The target is dephospho-CoA kinase from Limosilactobacillus.

Target sequence: MTKLIGLTGGIATGKSTVSTLLRLSGYPVIDADQLVRQLQTAHSKGLERLTAVFGSGILNADQTLNRQALGSLVFSDQTKLAKLNMVMQPLIRDEIWRQVKNYQKQQIPYVILDAPLLFEENYADECDLVVVVATDHQIQVQRLMKRNGYSQAEAEQRIDSQMPLAEKKRLADIVIDNNGSKEELKRQVAGLIDQMHNNRL

Starting nanobody, numbered sequentially along the chain: QVQLQESGGGLVQPGGSLRLSCAASGSISSANLMGWYRQVPGKERELVATINRYGKATFADSARGRFTISRGNAKNTVYLQMNNLKPEDTAVYYCWSELPGYVTYETWGQGTQVTVSS

In silico complex, binder last:
Amino acid sequence: MTKLIGLTGGIATGKSTVSTLLRLSGYPVIDADQLVRQLQTAHSKGLERLTAVFGSGILNADQTLNRQALGSLVFSDQTKLAKLNMVMQPLIRDEIWRQVKNYQKQQIPYVILDAPLLFEENYADECDLVVVVATDHQIQVQRLMKRNGYSQAEAEQRIDSQMPLAEKKRLADIVIDNNGSKEELKRQVAGLIDQMHNNRL
Amino acid sequence: QVQLQESGGGLVQPGGSLRLSCAASGSISSANLMGWYRQVPGKERELVATINRYGKATFADSARGRFTISRGNAKNTVYLQMNNLKPEDTAVYYCWSELPGYVTYETWGQGTQVTVSS
């Protein structure tokens, strides 16, 4: 039976490094952000359903999603925002399970769901195990300031837009601590990979 | 289309106070992040304060301790209370809002001038 491992973290915690190491070790990674984009492409089932709910005014002339038009509608209306979430969330779940079933047919023991908003978008319930990549708050702030050129206030704003990392850690089955060196991170991930290789998760 | 409209700017003496208001022209989602940026001519726009959907405020160091931010329910309004104003606070103040999620969207007001001089 293929197990679905949810991989999440906070902004600038180094989740992408962990995701990359897992992929390089031979485990399939489902990128939740990529699924959202795919479900919003022209002629996709996702865009068809969004159009049925919101009307053709959300489409450009070439039948692609007019992100400005849809954004403006849901910006101005909590009920429309709820409808957008209600359309998107089941479609993402269906696609995750479609891919997991395909990997199960290939007898792949573990599949990674890479989802920055795993908890906030309610995908954690789909996972057999949840891994959280965590750092101290000050490290997140400093990394965002360096990486994105943000002021301290802007970095804190971005961090505060998500569920608190402490709460994510509390809900996790495994916490990967990225407060130390790159080598310490690689060692923790190697330990996780060893457990997966030996079917001990 | 929802527009953000600032009010409450003006001329004030050093040490004085102003309350800026920003109202959406219709209702907006409570999930929106709202806040204030300011711009001095010749400089980049800088964040002053934000308030998220849970009421948590974040402030630039220059504003901390002197400014407060609050969110009104009935008008989809955000307020910036600015106390102990200094000449350095002279700028155009812009209301800003962002909706994150499956389709991100941000919008800006037209700005309101705050001038602190004797």
């Amino acid at each position: 039976m293929t197990k679905l491992i949810g991989l999440t973290g906070g902004i600038a915690t180094g989740k992408s490094t962990v995701s990359t190491l897992l992929r390089l070790s031979g485990y399939p990674v489902i990128d939740a952000d990529q699924l959202v984009r795919q479900l919003q492409t022209a002629h996709s089932k996702g865009l068809e359903r969004l159009t049925a709910v919101f009307g053709s005014g959300i489409l450009n002339a070439d039948q692609t999603l007019n992100r400005q038009a849809l954004g403006s509608l849901v910006f101005s209306d909590q009920t429309k925002l709820a409808k957008l979430n209600m359309v998107m969330q089941p479609l993402i779940r269906d696609e995750i399970w479609r891919q997991v079933k395909n990997y199960q047919k290939q007898q792949i023991p573990y599949v990674i769901l890479d989802a920055p908003l795993l908890f906030e978008e309610n995908y954690a319930d789909e996972c057999d195990l949840v891994v959280v990549v965590a750092t101290d708050h000050q490290i997140q702030v400093q990394r965002l300031m360096k990486r994105n050129g943000y002021s301290q206030a802007e970095a804190e704003q971005r961090i505060d837009s998500q569920m608190p990392l402490a709460e994510k850690k509390r809900l996790a089955d495994i916490v990967i601590d990225n407060n130390g060196s790159k080598e310490e991170l690689k060692r923790q991930v190697a330990g996780l990979i060893d457990q997966m290789h030996n079917n001990r998760l | 289309q929802v527009q953000l409209q600032e009010s409450g700017g003006g001329l004030v003496q050093p040490g004085g106070s102003l309350r800026l208001s920003c109202a959406a022209s219709g209702s907006i989602s409570s999930a929106n992040l709202m806040g204030w940026y300011r711009q001095v001519p010749g400089k980049e726009r800088e964040l002053v304060a934000t308030i998220n959907r849970y009421g948590k405020a974040t402030f630039a160091d220059s504003a901390r301790g002197r400014f407060t931010i609050s969110r009104g329910n009935a008008k989809n309004t955000v307020y910036l209370q600015m106390n102990n104003l200094k000449p350095e606070d002279t700028a155009v103040y812009y209301c800003w809002s962002e909706l994150p999620g499956y389709v991100t969207y941000e919008t800006w007001g037209q700005g309101t001038q705050v001038t602190v001089s004797s």

The structures and binding effects described here, however plausible, are computed predictions and not measurements.

## Step 1: K56W

The binder's Lys56, in CDR2, lies against target Asp160 and forms a salt bridge with it. By the model's reckoning, the K56W variant is a weaker binder than its parent, the best design so far. No reliable pose emerges, though tryptophan may be too bulky for this spot. The starting design remains the parent.

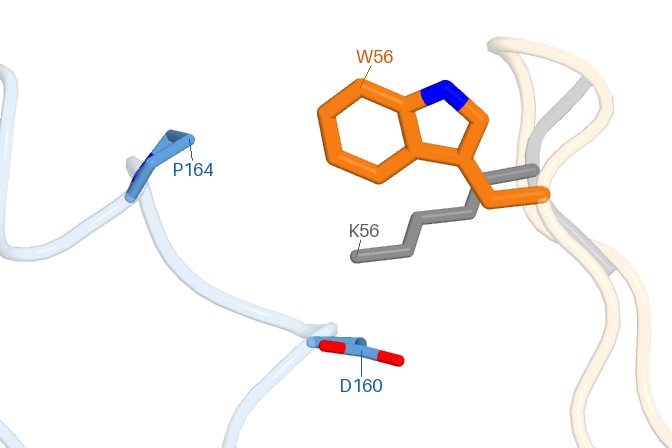
K56W, with the old side chain in gray, the new one in orange, and target Asp160 and Pro164 in blue. Only one of the repeated predictions is pictured each time, with dashes for its possible hydrogen bonds; the description keeps to bonds found in a majority of the models.

## Step 2: L33F and L99F

Leu33 in CDR1 touches target Gln157, while Leu99 in CDR3 meets a hydrophobic target patch of Val74, Phe75 and Leu81. For the double variant, the interface is predicted to bind worse. Phe33 adds a contact with target Ser161, but Phe99 keeps only Phe75, and the binder's Ser97 loses touch with that residue. The patch probably accommodates leucine better than a rigid ring. Neither swap is kept.

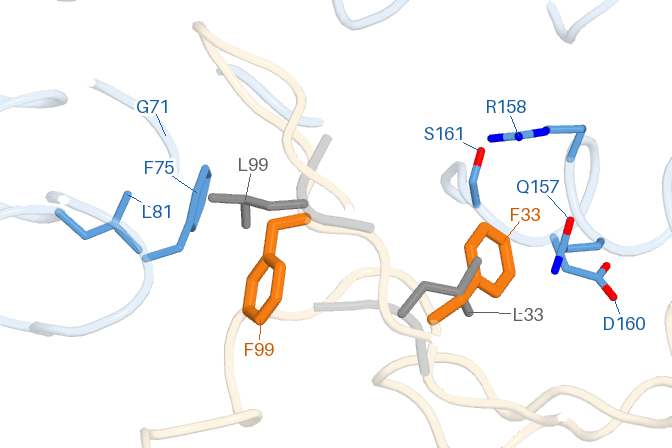
L33F and L99F, with target residues including Phe75, Leu81, Gln157 and Ser161.

## Step 3: I28Y, T50A, N52V and L99G

The binder's Ile28 and Leu99 both rest on target Phe75. In CDR2, Thr50 meets target Gln157 and Asn52 grazes Asp160. The prediction classes these swaps as strongly affinity-reducing, and they are dropped. The variant cannot be placed with confidence. Removing the leucine side chain plausibly uncovers the hydrophobic patch, but the other swaps may share the blame.

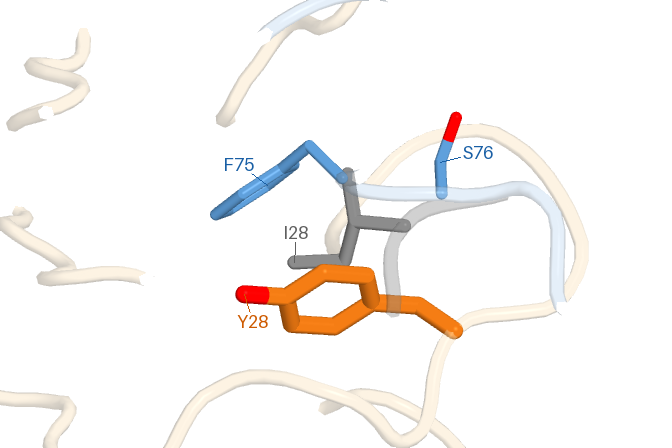
I28Y beside target Phe75 and Ser76.

## Step 4: W96V and Y105R

In CDR3, Trp96 brushes target Gln157, and Tyr105 lies along a target helix at Gln68, Gly71, Ser72 and Phe75. With both swaps present, the binder's hold is expected to loosen greatly, so the parent stays. There is no dependable pose to inspect. Glycine leaves a flat spot on a helix, which may suit an aromatic ring better than a flexible, charged arginine.

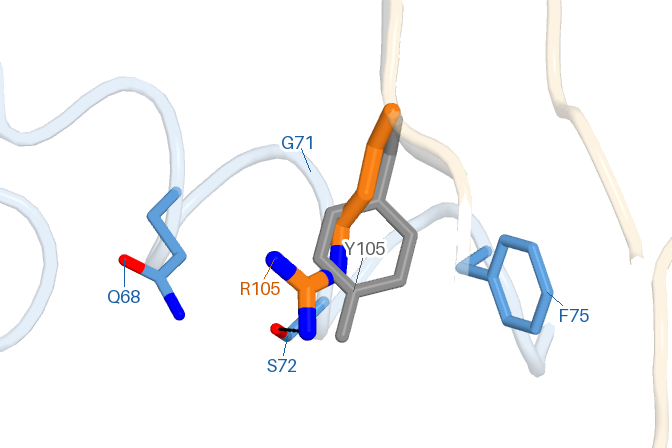
Y105R with target Gln68, Gly71, Ser72 and Phe75.

## Step 5: S27L, S30D, Y102M and Y105I

Ser27 and Ser30 in CDR1 skim target residues Ser76 to Gln78, and the binder's Tyr105 covers the helix at Gly71. Tyr102 in CDR3 fills a target pocket lined by Val36, Leu84, Asn85, Met88, Gln89 and Ile92, hydrogen-bonding to Glu121, Tyr123 and, through its backbone, Gln40. Together the swaps sharply lower predicted affinity and are discarded. The model finds no convincing pose, and the loss of two well-packed rings is the likeliest cause.

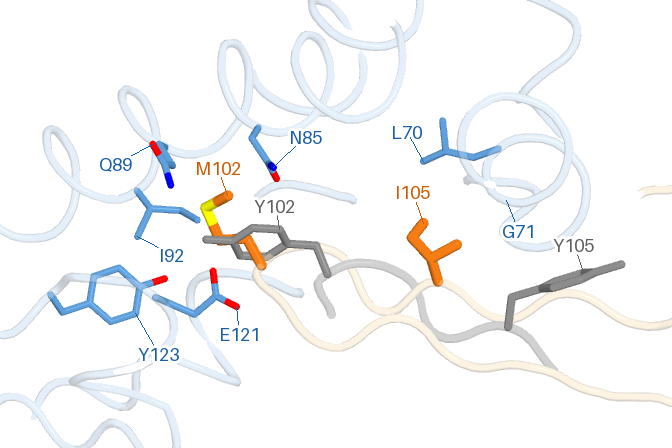
Y102M and Y105I, with target residues including Gly71, Asn85, Glu121 and Tyr123.

## Step 6: S27D, I28V, N52R and Y102S

The binder's Ser27 and Asn52 make only glancing contacts, whereas Ile28 leans on target Phe75 and Tyr102 occupies the pocket. The model rates this variant a far weaker binder than the parent, which is retained. Its binding geometry is uncertain. Serine is much too short to fill the pocket, which could explain the loss, although that swap is not tested alone.

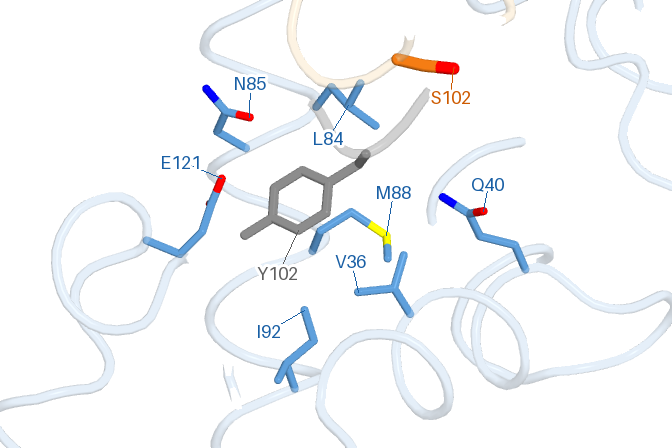
Y102S, overlaid on the parent's pose, with target residues including Val36, Leu84, Met88 and Glu121.

## Step 7: S29P, L33D, K56I and P100L

Ser29 in CDR1 hydrogen-bonds to target Gln78 and, backbone to backbone, to Phe75. The binder's Leu33 touches target Gln157, its Lys56 pairs with Asp160, and its Pro100 has no steady partner. For this variant, the modelled interface binds better.

Pro29 now nestles against target Phe75, Gln78 and Leu81, and Asp33 hydrogen-bonds to Gln157. Ile56 still touches target Asp160 without a salt bridge, while Leu100 just reaches Ser161. The binder's Leu47, Tyr54 and Thr58 also gain contacts. Proline may suit the hydrophobic patch and aspartate the polar glutamine, but no single swap can be credited. All four pass into the new parent.

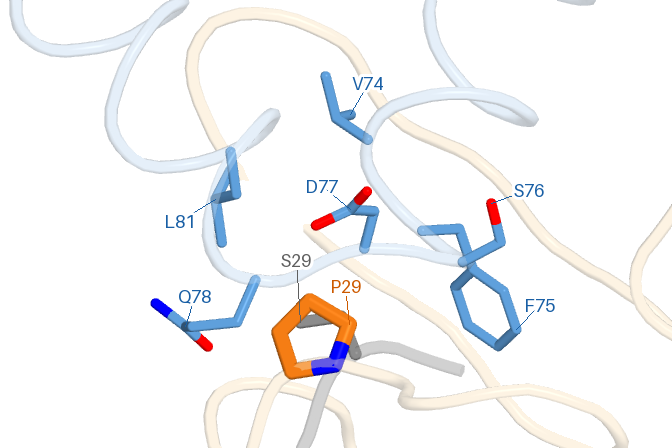
S29P with target residues including Phe75, Gln78 and Leu81.

## Step 8: S27H, F59I, G101N and Y105N

The binder's Ser27, Phe59 and Gly101 touch the target only lightly, while Tyr105 still covers the helix around target Gly71. This set is scored as strongly affinity-reducing in the prediction and is left behind. No trustworthy pose results. As in steps 4 and 5, losing the ring at position 105 is a reasonable suspect, again with other swaps clouding the picture.

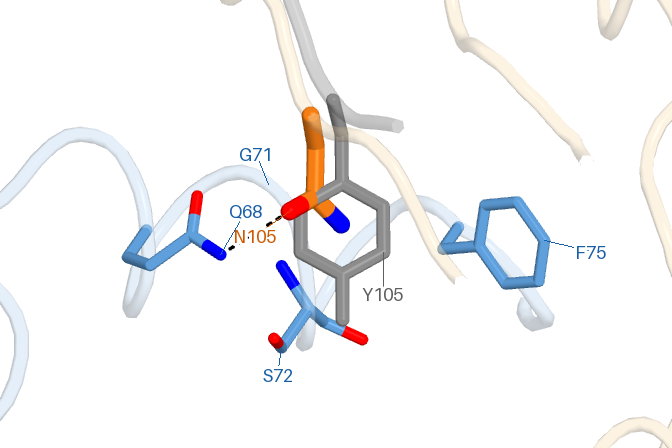
Y105N with target Gln68, Gly71, Ser72 and Phe75.

## Step 9: R53Q

Arg53 in CDR2 makes a marginal contact with target Glu120. With glutamine in its place, the binder's predicted hold stays about the same. Gln53 brushes target Ser161, and the hydrogen bond from the binder's Asp33 to Gln157 disappears. The positive charge apparently contributes little in this parent, which keeps Arg53.

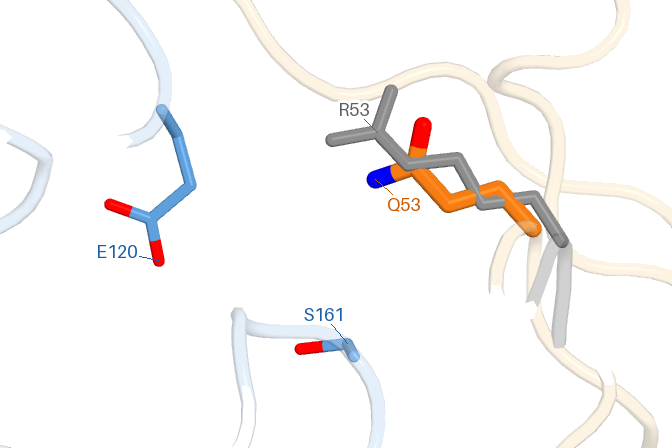
R53Q with target Glu120 and Ser161.

## Step 10: A31N and E98W

Ala31 in CDR1 has no steady contact, and Glu98 in CDR3 forms a salt bridge with target Arg158. The pair of swaps raises computed affinity by a wide margin.

Trp98 lies against target Arg158 and Ser161, Asn31 grazes Leu81, and the binder's Tyr37 gains a hydrogen bond to target Glu154. A broad indole ring can cover an arginine side chain, which may be worth more than a salt bridge competing with water. The contacts point to Trp98, although its effect is not isolated. Both swaps are carried forward.

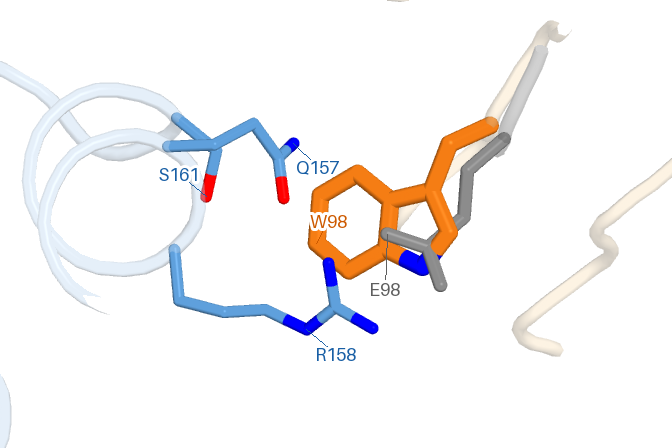
E98W with target Gln157, Arg158 and Ser161.

## Step 11: Y54K, T58N, Y102K and Y105F

In CDR2, Tyr54 rests on target Gln162 and Met163, and Thr58 on Glu156. The binder's Tyr102 and Tyr105 hold the pocket and the helix. The variant is computed to be a weaker binder than the parent and is set aside.

Lys102 forms a salt bridge with target Glu121 but gives up most of the pocket, and Lys54 scarcely reaches target Pro164. Phe105 preserves the helix contacts, while Asn58 adds a hydrogen bond to target Asp160. The new polar bonds seem not to repay the lost aromatic packing.

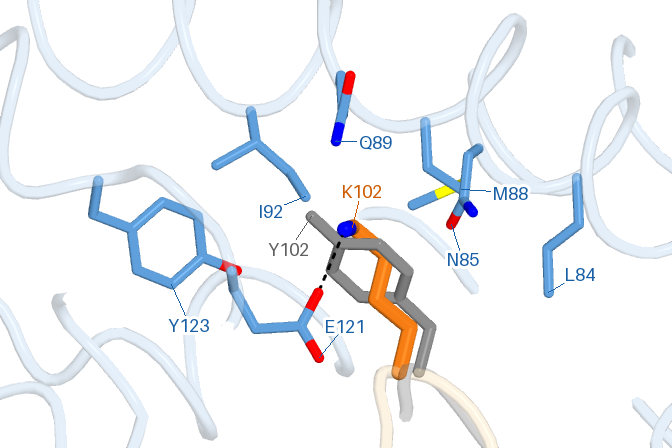
Y102K with target residues including Met88, Ile92 and Glu121.

## Step 12: D33N and T107Y

The binder's Asp33 hydrogen-bonds to target Gln157, and Thr107 in CDR3 touches target Phe75. With these swaps, the interface is predicted to bind far worse, and the parent stands. The model settles on no clear pose. Tyrosine might crowd the binder residues gathered around Phe75, or the charge at position 33 might matter.

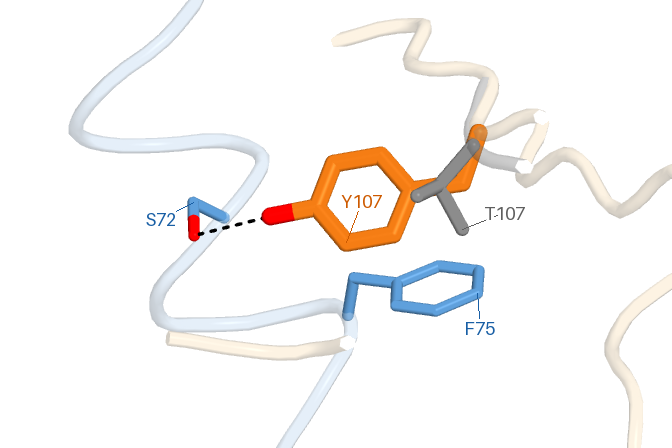
T107Y beside target Ser72 and Phe75.

## Step 13: D33N and W96H

The binder's Asp33 and Trp96 both engage target Gln157, one by a hydrogen bond and the other by packing. The computed verdict is strongly affinity-reducing, so neither swap is adopted. Again the pose is unresolved. D33N is common to this step and the previous one, which suggests a role for the carboxylate, but each companion swap could be harmful by itself.

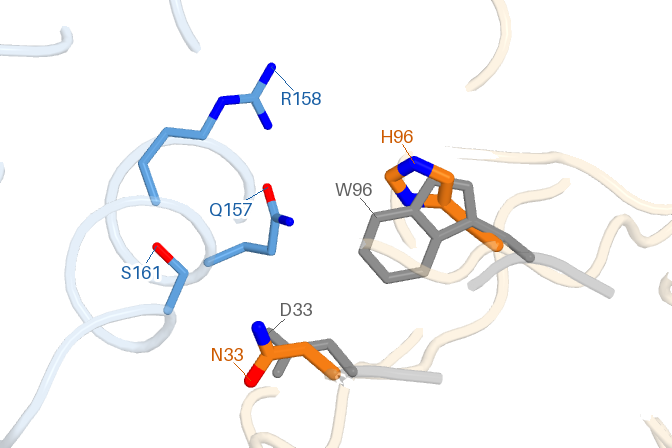
D33N and W96H with target Gln157, Arg158 and Ser161.

## Step 14: S27T, N31F, S97T and L99T

The binder's Ser27 shares a backbone hydrogen bond with target Gln78, and its Asn31 grazes Leu81. Ser97 and Leu99 in CDR3 sit on the target's Phe75 patch. Given these swaps, the binder's grip is expected to loosen, and they are not kept.

Phe31 reaches target Phe75 and Leu81, but Thr27 loses the backbone bond, Thr97 has no steady contact, and Thr99 retains only Phe75. The binder's Val2 and Ile28 also leave Phe75. One added ring seemingly cannot replace this distributed fit.

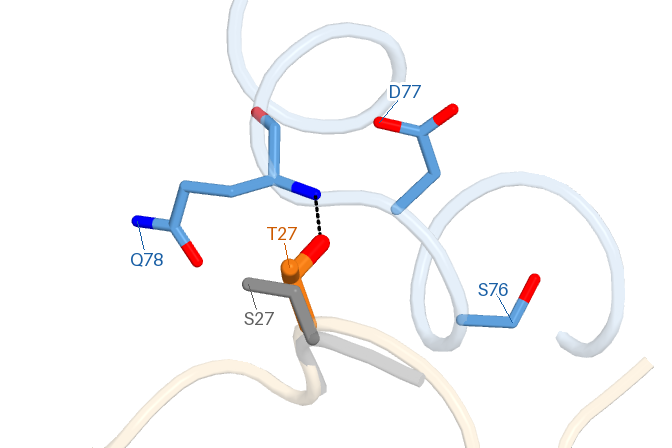
S27T with target Ser76, Asp77 and Gln78.

## Step 15: N52T

In the current parent, Asn52 of CDR2 hydrogen-bonds to the backbone of target Asp160. Swapping it for threonine raises predicted affinity. Thr52 keeps that bond and also fits against target Asp160 and Ser161. Ser161 in turn gains a hydrogen bond with the binder's Asp33 and a contact with its Tyr54. The gain belongs to this swap alone, probably because threonine offers both a hydroxyl and a methyl group in little space. The variant becomes the parent.

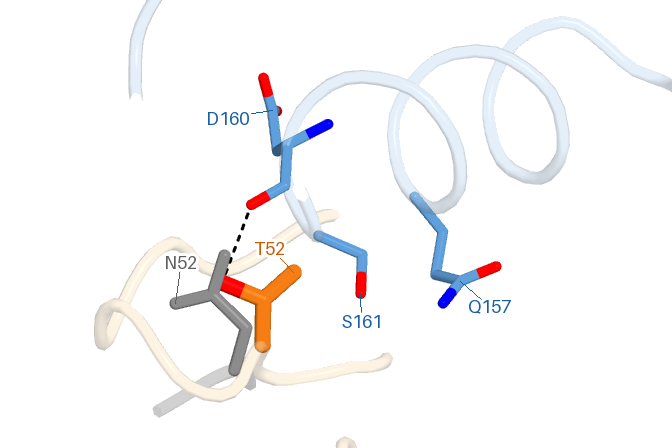
N52T with target Gln157, Asp160 and Ser161.

## Step 16: G101S

Gly101 in CDR3 lightly touches target Glu121. The model finds the G101S variant about as good a binder as the parent. Ser101 skims target Leu81 and Leu84, the binder's Ser30 gains a backbone hydrogen bond to Gln78, and its Leu100 meets target Leu117. The contacts do not explain why these additions bring no benefit. Glycine stays.

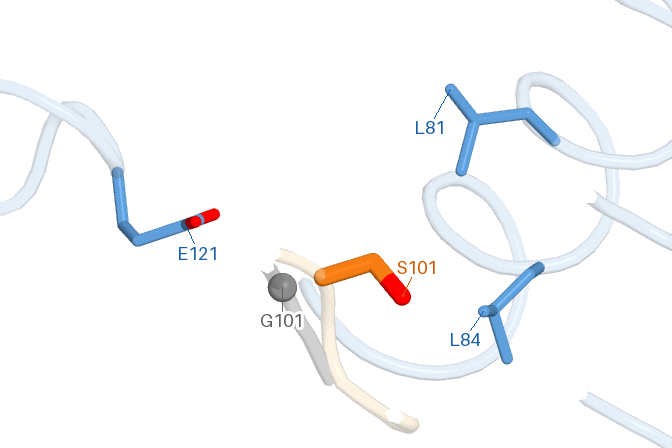
G101S with target Leu81, Leu84 and Glu121.

## Step 17: Y102F

The binder's Tyr102 fills the pocket and hydrogen-bonds to target Glu121 and Tyr123, and this swap removes only its hydroxyl. The modelled interface binds much as before. Phe102 loses both bonds but retains most of the packing and the backbone bond to target Gln40. The ring therefore appears to do most of the work. The parent keeps tyrosine.

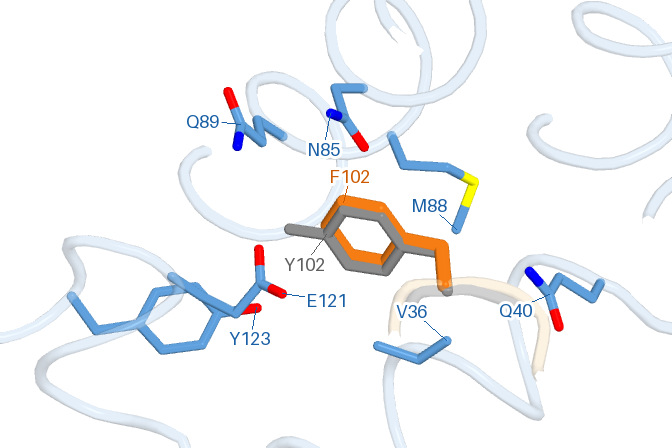
Y102F with target residues including Gln40, Met88, Glu121 and Tyr123.

## Step 18: T52L and R53L

The binder's Thr52 and Arg53 hydrogen-bond to the target backbone at Asp160 and Ser161, respectively. The double swap is predicted to be strongly affinity-reducing and is rejected. Leu52 touches target Gln157 and Asp160 without a hydrogen bond, Leu53 has no steady partner, and the binder's Tyr54 and Ile56 lose contacts. Leucine side chains cannot bond to backbone groups, so CDR2 probably sits less snugly.

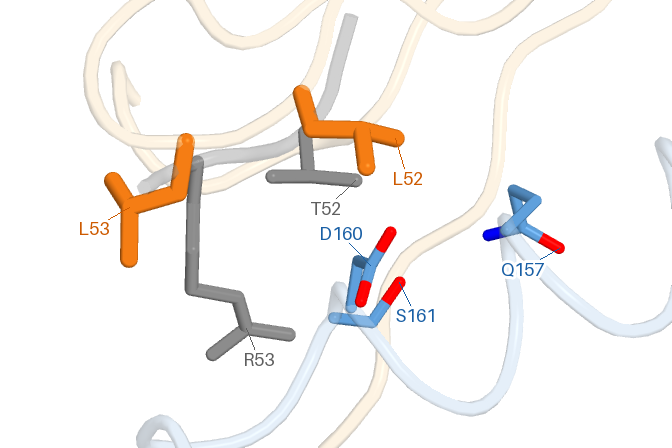
T52L and R53L with target Gln157, Asp160 and Ser161.

## What the target wants

The best design is the variant from step 15, which carries S29P, A31N, L33D, N52T, K56I, E98W and P100L. It is predicted to bind far better than the starting nanobody, with a confidently modelled interface.

Final sequence: QVQLQESGGGLVQPGGSLRLSCAASGSIPSNNDMGWYRQVPGKERELVATITRYGIATFADSARGRFTISRGNAKNTVYLQMNNLKPEDTAVYYCWSWLLGYVTYETWGQGTQVTVSS

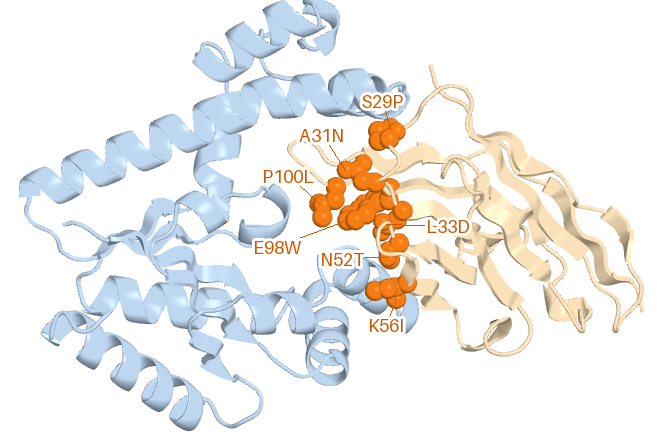
The final complex, with the target in pale blue, the binder in pale orange and the side chains that differ from the start as orange spheres.

The predictions favor aromatic anchors in CDR3. Binder position 102 takes tyrosine or phenylalanine in the pocket around target Leu84 and Met88. A ring at 105 covers the helix at target Gly71, and tryptophan at 98, introduced together with Asn31, covers target Arg158. Around target Phe75, the favored arrangement is a close-fitting binder cluster that includes Ile28, Pro29, Ser97, Leu99 and Thr107.

Along the polar target stretch from Gln157 to Ser161, the predictions favor compact hydrogen-bonding side chains, threonine at binder position 52 and probably aspartate at 33, flanked by Tyr54 and Trp96. The starting salt bridges at 56 and 98 appear dispensable.

The predictions disfavor tryptophan at 56 and paired leucines at 52 and 53. They also weigh against removing the ring at 102 or 105 and against replacing Leu99, although that evidence comes from combined swaps.